Reading an antibody interface with a DUF4325 domain-containing protein

The starting design is an antibody Fv that sits across strands, a loop and helices of its target, a DUF4325 domain-containing protein. All structures and outcomes here are computed predictions, and none has been measured in an experiment.

Target sequence: MKTKKLKNIVVTDFHPKPYGRYTTDGPGCELSSGEVFRDKVLAPALRDYDLVHVDLTGYNRYGRSFLDEAFGGLIRESGFNYQELKEKLTYDHESVKSILQVIDERIEAAERDRNS

Starting design: VH: EVQLVQSGAEVKKPGESLKISCKGSGYISLHHYIGWVRQMPGKGLEWMGYILPYFGITRYSEKFKVQVTISADKSISTAYLQWSSLKASDTAMYYCAREGNQFSPGGGLEVWGQGTLVTVSS VL: DIVMTQTPLSLSVTPGQPASISCRSSQSLVHDYVDRFVHWYLQKPGQSPQLLIYEVSNRFSGVPDRFSGSGSGTDFTLKISRVEAEDVGVYYCMQSLENPLTFGQGTKVEIK

Here is the predicted structure of the unmutated complex.
Amino acid sequence: MKTKKLKNIVVTDFHPKPYGRYTTDGPGCELSSGEVFRDKVLAPALRDYDLVHVDLTGYNRYGRSFLDEAFGGLIRESGFNYQELKEKLTYDHESVKSILQVIDERIEAAERDRNS
Amino acid sequence: EVQLVQSGAEVKKPGESLKISCKGSGYISLHHYIGWVRQMPGKGLEWMGYILPYFGITRYSEKFKVQVTISADKSISTAYLQWSSLKASDTAMYYCAREGNQFSPGGGLEVWGQGTLVTVSS
Amino acid sequence: DIVMTQTPLSLSVTPGQPASISCRSSQSLVHDYVDRFVHWYLQKPGQSPQLLIYEVSNRFSGVPDRFSGSGSGTDFTLKISRVEAEDVGVYYCMQSLENPLTFGQGTKVEIK
Repeated sequence: MKTKKLKNIVVTDFHPKPYGRYTTDGPGCELSSGEVFRDKVLAPALRDYDLVHVDLTGYNRYGRSFLDEAFGGLIRESGFNYQELKEKLTYDHESVKSILQVIDERIEAAERDRNS
Repeated sequence: EVQLVQSGAEVKKPGESLKISCKGSGYISLHHYIGWVRQMPGKGLEWMGYILPYFGITRYSEKFKVQVTISADKSISTAYLQWSSLKASDTAMYYCAREGNQFSPGGGLEVWGQGTLVTVSS
Repeated sequence: DIVMTQTPLSLSVTPGQPASISCRSSQSLVHDYVDRFVHWYLQKPGQSPQLLIYEVSNRFSGVPDRFSGSGSGTDFTLKISRVEAEDVGVYYCMQSLENPLTFGQGTKVEIK
């Protein structure tokens, strides 16, 4: 019997208040940034598991640059394409659903740039 | 083509339990949640909550979270709405809908079931 | 919870004439320059609701081009350029900025 290997990522377990785009952006960004979340947590999970869910609950003020580097950066830097992410990746926030469409828009933008 | 087919109308008495179903084609997709919407007789639409079937993750409107249970069996592409003890005030039409949380139509309820009328009276 | 307020609540239209429905939110529906958080539904008599307009201005598949959506911030509008008999029913706006998803009260559109 074959079952899909599932991963649930709780972003606040990575950092209680994630901020910054790159590890080099300033103090604390080596622990909090979209780049480090992508490289240490999200991209490895996408490679190792069949389905990955990202729970954004617990923090409401994610910056656009963090989301862009963590998620759009999957296409720009981590070798994924739009179809792969569509098949493997979900994200949710229990209250601030608008974060999901910000993430969608950044992934879509990265895919457009890849094709141009 | 995606379709959501709901279980048939129910006539119940107060205090009885009930589990209604919403069966979909292809909604084992990661990106589509199954939401539930209540419409009381002659009233508008009220979002009750949703489930993401693959992960078993549910979210509830605060109004409904102690009154109903949302669940799913992903092996048969079916979501459920369940009451442990019905009240006359639960009399309503209940719709399931595919909620687009990602990748368009971003949060819209794009596919609706035909509805299940639940009548609770003594 | 975000309150969505529709006006008018009832609308009687001569066939072939335009109709316009307003939806106003209790708070701005823009997040980080993204403003795609309003959707419109039609519930025809005796039927389940159906999606007409998603993300403010995009027509859903199969929706005639006489339907259009617009707006930003707190004020959103659904327009029907020429009302037909099949357009009768109750129209609802809905916000998807935050949970719980909330609908307007509905606007009943009739032919006079």

HC and LC mark the binder's heavy and light chains, and unmarked residues belong to the target. Numbering is sequential along each chain.

HC F55 lies against the target's strands at L6, L51, V52 and H53, while HC R59 pairs with the acidic D55, D92 and E94. HC F103 reaches between helices near Y82 and I107. The light chain mainly covers the stretch from E94 to V102. Each step changes the current lead, the best design so far.

Q: What happens with HC Y33T + LC N99Y?

A: The pair is expected to hurt. HC Y33 touched D92 and hydrogen-bonded to the Y91 backbone, and the short threonine does neither. LC Y99 rests on K97 but lacks the asparagine's hydrogen bonds to the E94 and S95 backbones. Either mutation could be responsible.

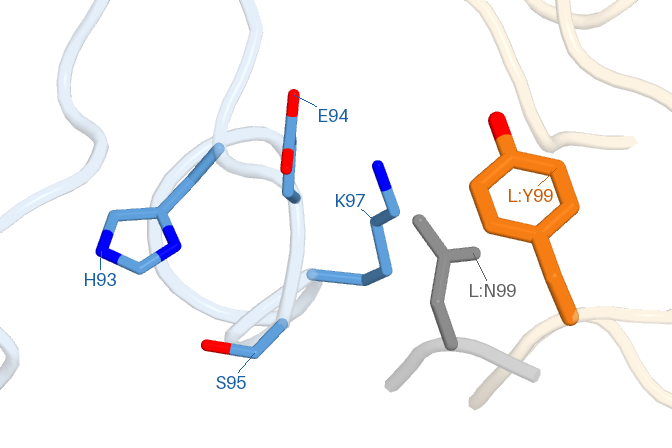
LC N99Y is shown near E94, S95 and K97, with the old side chain gray, the new one orange and target residues blue. The close-ups each come from a single predicted structure, whose polar contacts are dashed; only those that persist from model to model count as bonds in the text.

Q: How does HC N101Y + HC F103M + LC D32L fare?

A: It is expected to help, and becomes the current lead. The flexible HC M103 adds contacts with L85, L89 and Y91, and its backbone bonds to Y91 instead of D104. LC L32 keeps the backbone bond to R64 and adds nonpolar contact with V102. HC Y101 gives up hydrogen bonds to K97 and Q101. Better hydrophobic packing may outweigh that loss, though no single mutation can take the credit.

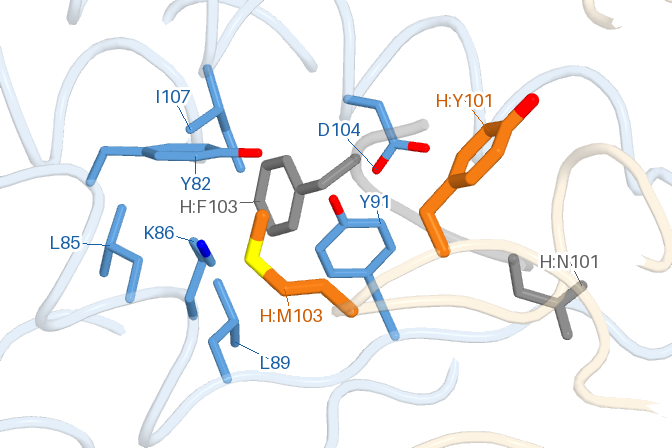
HC F103M and HC N101Y are shown near Y82, L85, Y91 and D104, with the old binder laid onto the new pose.

Q: What about HC R59P + HC E99V?

A: This is expected to hurt badly. Proline cannot replace the arginine's salt bridges to D55, D92 and E94, and valine drops the glutamate's bridge to K97. Leaving those target charges without their partners is the likely cost.

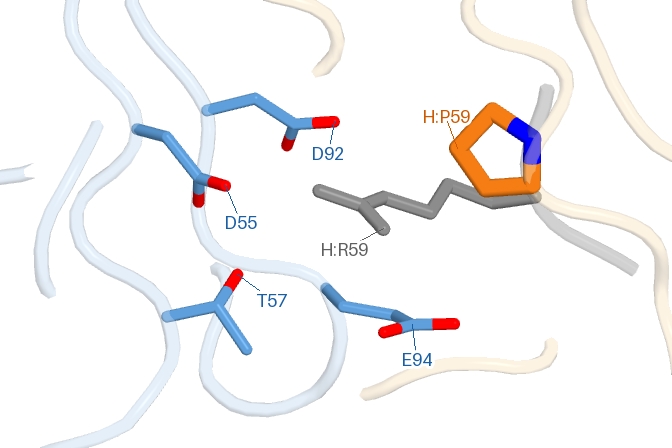
HC R59P is shown with D55, D92 and E94.

Q: What does HC Y33N do alone?

A: It is expected to hurt. Asparagine only grazes K97, losing the tyrosine's hold on Y91 and D92, and HC M103 also parts from Y91. A small polar side chain seems unable to span this gap.

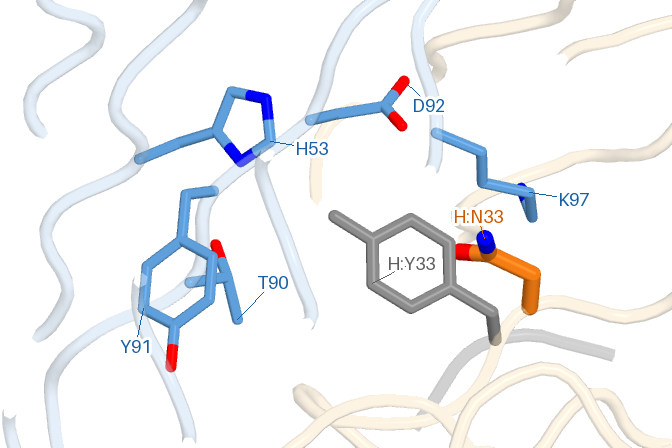
HC Y33N appears with Y91, D92 and K97.

Q: And HC M103L?

A: Leucine is expected to hurt. It keeps Y82 and I107 but loses L85, K86, L89 and Y91, and its backbone bond returns to D104. Neighboring HC S104 and HC P105 lose contacts too, suggesting that the branched side chain shifts the loop.

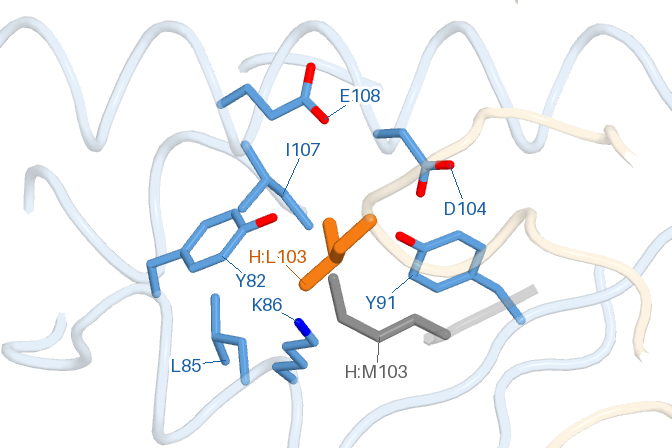
HC M103L is shown near Y82, Y91, D104 and I107, with the old binder laid onto the new pose.

Q: What follows from HC Y33F + HC M103G + LC L97S?

A: Little change is expected, so the current lead stays. HC F33 still touches D92, and LC S97 retains the backbone bonds to K97 and S98. Glycine loses all the methionine's steady contacts, and the contacts do not explain why the combination costs so little.

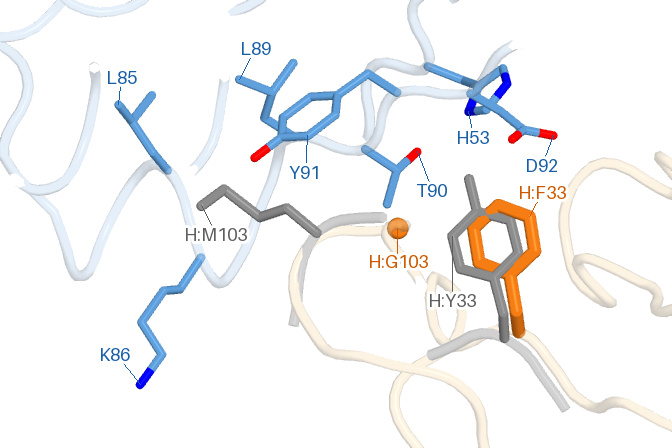
HC M103G and HC Y33F appear with L85, L89, Y91 and D92.

Q: How about HC M103F + HC L109I + LC S96G?

A: Together they are expected to hurt. HC F103 keeps most of the methionine's packing, but its backbone bonds to D104 instead of Y91. LC G96 loses the serine's hydrogen bond to Q101, while HC position 109 has no lasting target contact before or after. This step cannot separate their effects.

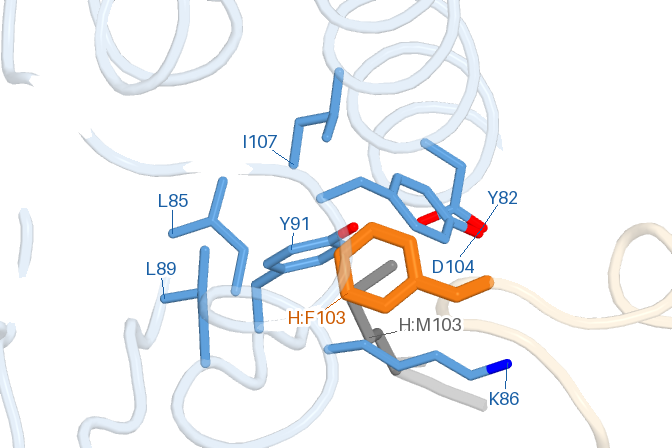
HC M103F is shown near Y82, Y91 and D104, with the old binder laid onto the new pose.

Q: What comes of HC Y50H + HC M103R + HC P105W?

A: The set is expected to hurt greatly. HC H50 loses the tyrosine's hydrogen bond to D92, and HC W105 loses the proline's contacts with D92, K97 and L100. HC R103 hydrogen-bonds to Y82 and Y91 but leaves L85 and L89. Its charge may suit this largely nonpolar pocket poorly.

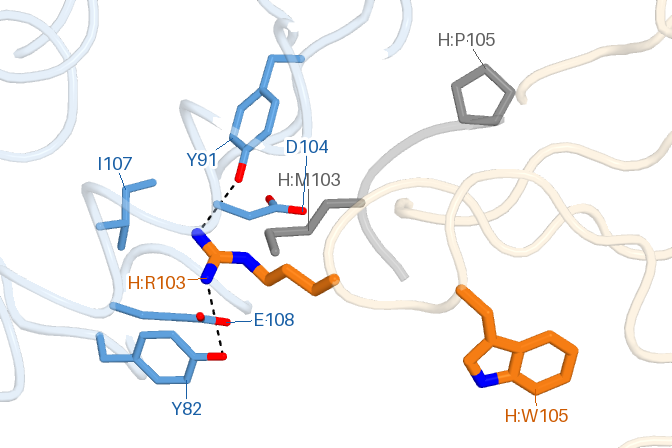
HC M103R and HC P105W are shown with Y82, Y91 and D104, with the old binder laid onto the new pose.

Q: What is the effect of HC E99D + HC G106N?

A: The expected effect is about neutral, and neither is kept. The shorter aspartate loses the salt bridge to K97, while HC N106 settles against L100 and Q101, which glycine only brushed. The changes may offset each other, or both may matter little.

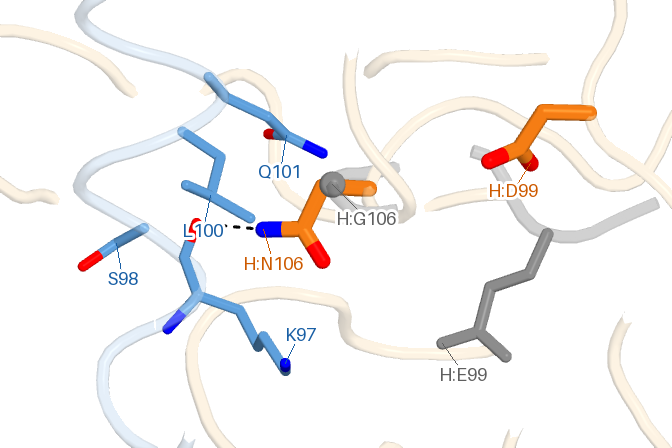
HC G106N and HC E99D appear with K97, L100 and Q101.

Q: How does HC L52Y + HC R59K turn out?

A: It is expected to hurt severely. HC Y52 touches H53 and T90 as leucine did. Lysine keeps the positive charge but bridges only to E94, releasing D55 and D92. Arginine's broad guanidinium group probably serves this acidic cluster better, although the bulkier tyrosine may share the blame.

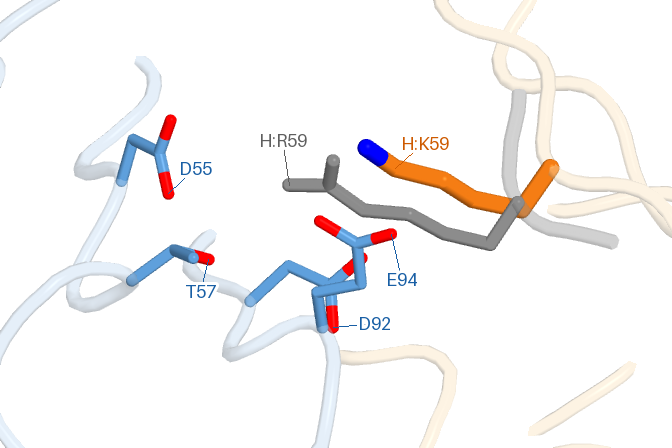
HC R59K is shown with D55, D92 and E94.

Q: What about HC Y33V + LC R36V + LC L97W?

A: This combination is expected to hurt. LC W97 adds contact with V96, but LC V36 trades a backbone bond to Q101 for simple packing, and HC V33 loses Y91 and D92. The result fits the earlier setbacks with small side chains at HC position 33, without isolating that cause.

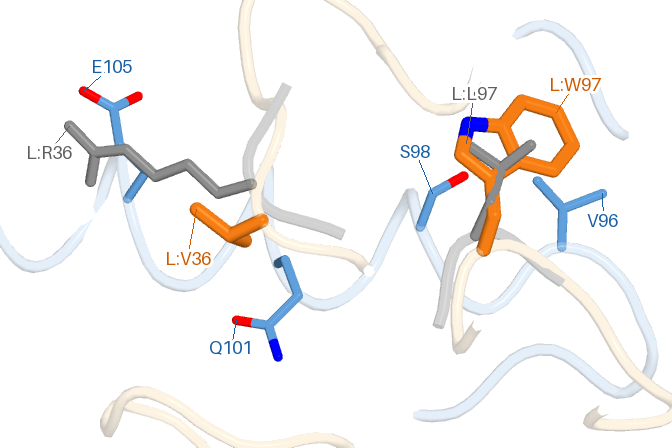
LC L97W and LC R36V appear with V96, S98 and Q101.

Q: What does HC L52E do?

A: It is expected to make little difference and is not carried forward. Glutamate gives up the leucine's packing against H53 and T90, which suggests that this packing contributes little.

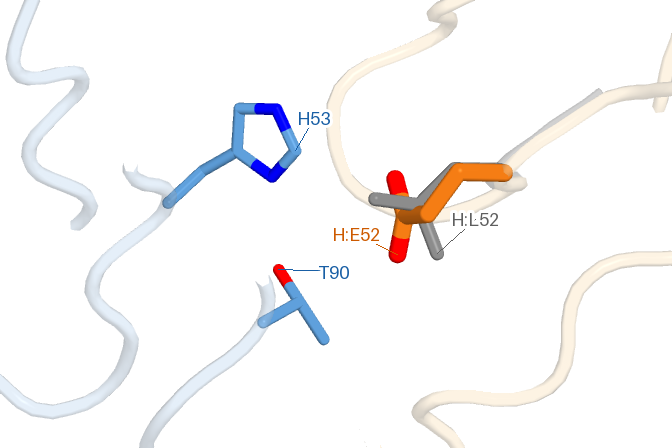
HC L52E is shown with H53 and T90.

Q: And HC H31R?

A: Arginine is expected to help, and joins the current lead. It keeps the histidine's contact with L51 and extends to E87. A long, positive side chain plausibly suits a spot beside that acidic residue, though no salt bridge is seen.

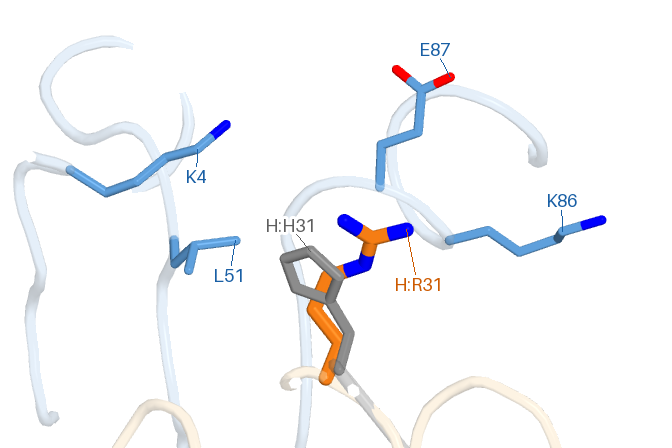
HC H31R appears with L51, K86 and E87.

Q: What happens with HC Y33F + HC G106S?

A: The pair is expected to help, and both are carried forward. Without its hydroxyl, the HC F33 ring loses the bond to Y91 but lies against H53 and T90 as well as D92. HC S106 turns glycine's glancing contacts into packing with L100 and Q101 and a hydrogen bond to the target's D104, which HC S104 now bonds to as well. Either mutation, or both, may supply the gain.

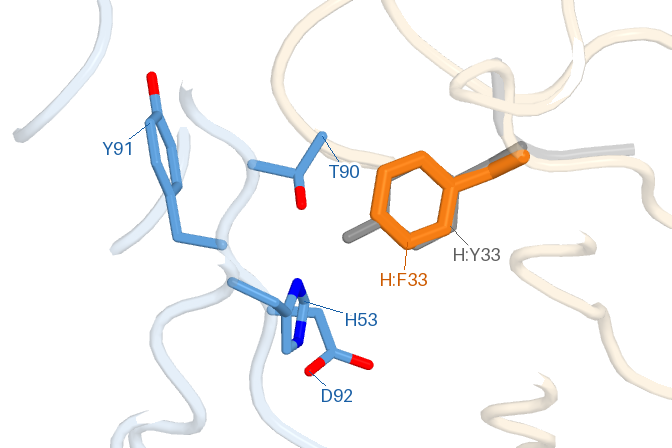
HC Y33F is shown with H53, T90, Y91 and D92.

Q: How does LC S96D fare?

A: It is expected to hurt. Aspartate gains a hydrogen bond to Q101, which serine only skims in the current lead. Elsewhere, however, HC R31 loses its L51 contact and its bond to E87, and HC S104 loses its bond to D104. The local gain may come at the price of a poorer overall fit.

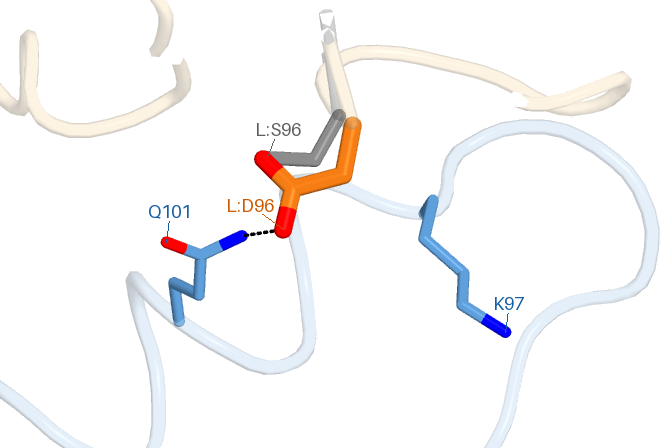
LC S96D appears with K97 and Q101.

Q: What follows from HC F55T + HC Q102K?

A: These are expected to hurt a great deal. The HC F55 ring covered L6, N8, L51, V52 and H53, whereas threonine reaches only L6. HC K102 leaves K86 for D104 and a salt bridge with E108. Uncovering the hydrophobic patch is a likely cost, and the redirected HC K102 may add to it.

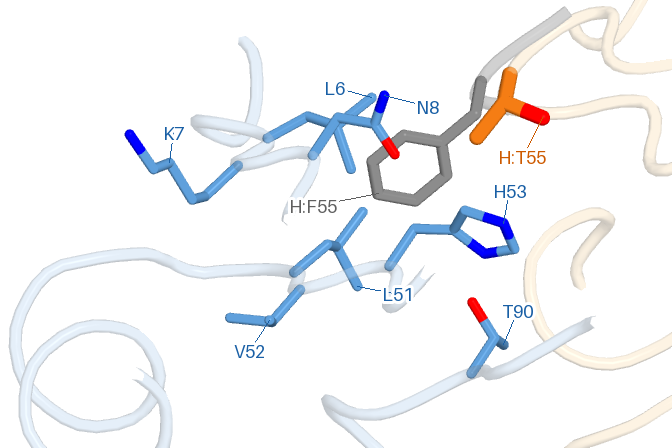
HC F55T is shown with L6, N8, L51, V52 and H53.

Q: What does HC M103F do alone?

A: No real change is expected, so methionine stays. Phenylalanine fills the same pocket, adds I107 and keeps the backbone bond to Y91. This hints that the earlier outcomes involving this swap owed something to the accompanying mutations or the surrounding loop.

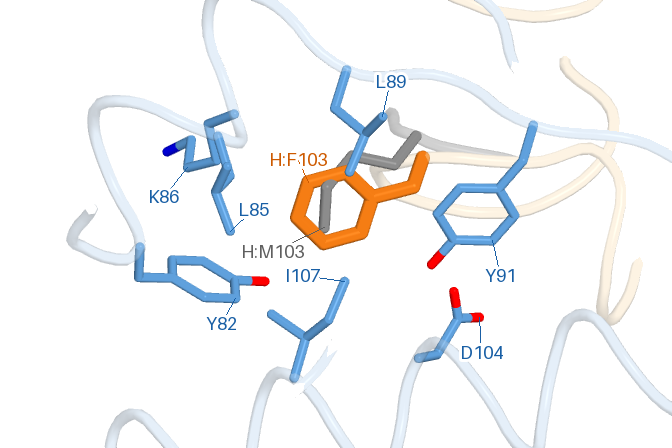
HC M103F appears with Y82, L85, L89, Y91 and I107.

The best design carries HC H31R + HC Y33F + HC N101Y + HC F103M + HC G106S + LC D32L. It is predicted to be far better than the start, with a confidently modelled interface.

Final design: VH: EVQLVQSGAEVKKPGESLKISCKGSGYISLRHFIGWVRQMPGKGLEWMGYILPYFGITRYSEKFKVQVTISADKSISTAYLQWSSLKASDTAMYYCAREGYQMSPSGGLEVWGQGTLVTVSS VL: DIVMTQTPLSLSVTPGQPASISCRSSQSLVHLYVDRFVHWYLQKPGQSPQLLIYEVSNRFSGVPDRFSGSGSGTDFTLKISRVEAEDVGVYYCMQSLENPLTFGQGTKVEIK

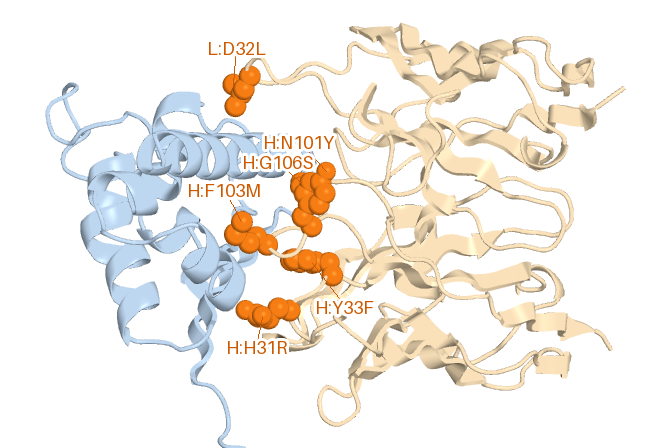
The whole final complex is shown with the target pale blue, the binder pale orange and side chains that differ from the start as orange spheres.

Along the target's strands, the predictions favor aromatic rings: HC F55 over L6 and L51, HC F33 against H53, T90 and D92, and HC Y50 bonded to D92. They favor arginine at HC 59 for the acidic cluster and at HC 31 beside E87. Among the helices, they favor methionine or phenylalanine at HC 103 with its backbone paired to Y91, a small hydrogen-bond donor at HC 106, and a nonpolar LC 32 near V102. LC N99 and the backbone of LC L97 hold the stretch from E94 to S98.

Single mutations argue against asparagine at HC 33, leucine at HC 103 and aspartate at LC 96. Combined mutations warn, less directly, against other small residues at HC 33, shrinking HC F55, replacing HC R59 even with lysine, and putting charge or bulk into the loop as HC K102, HC R103 or HC W105.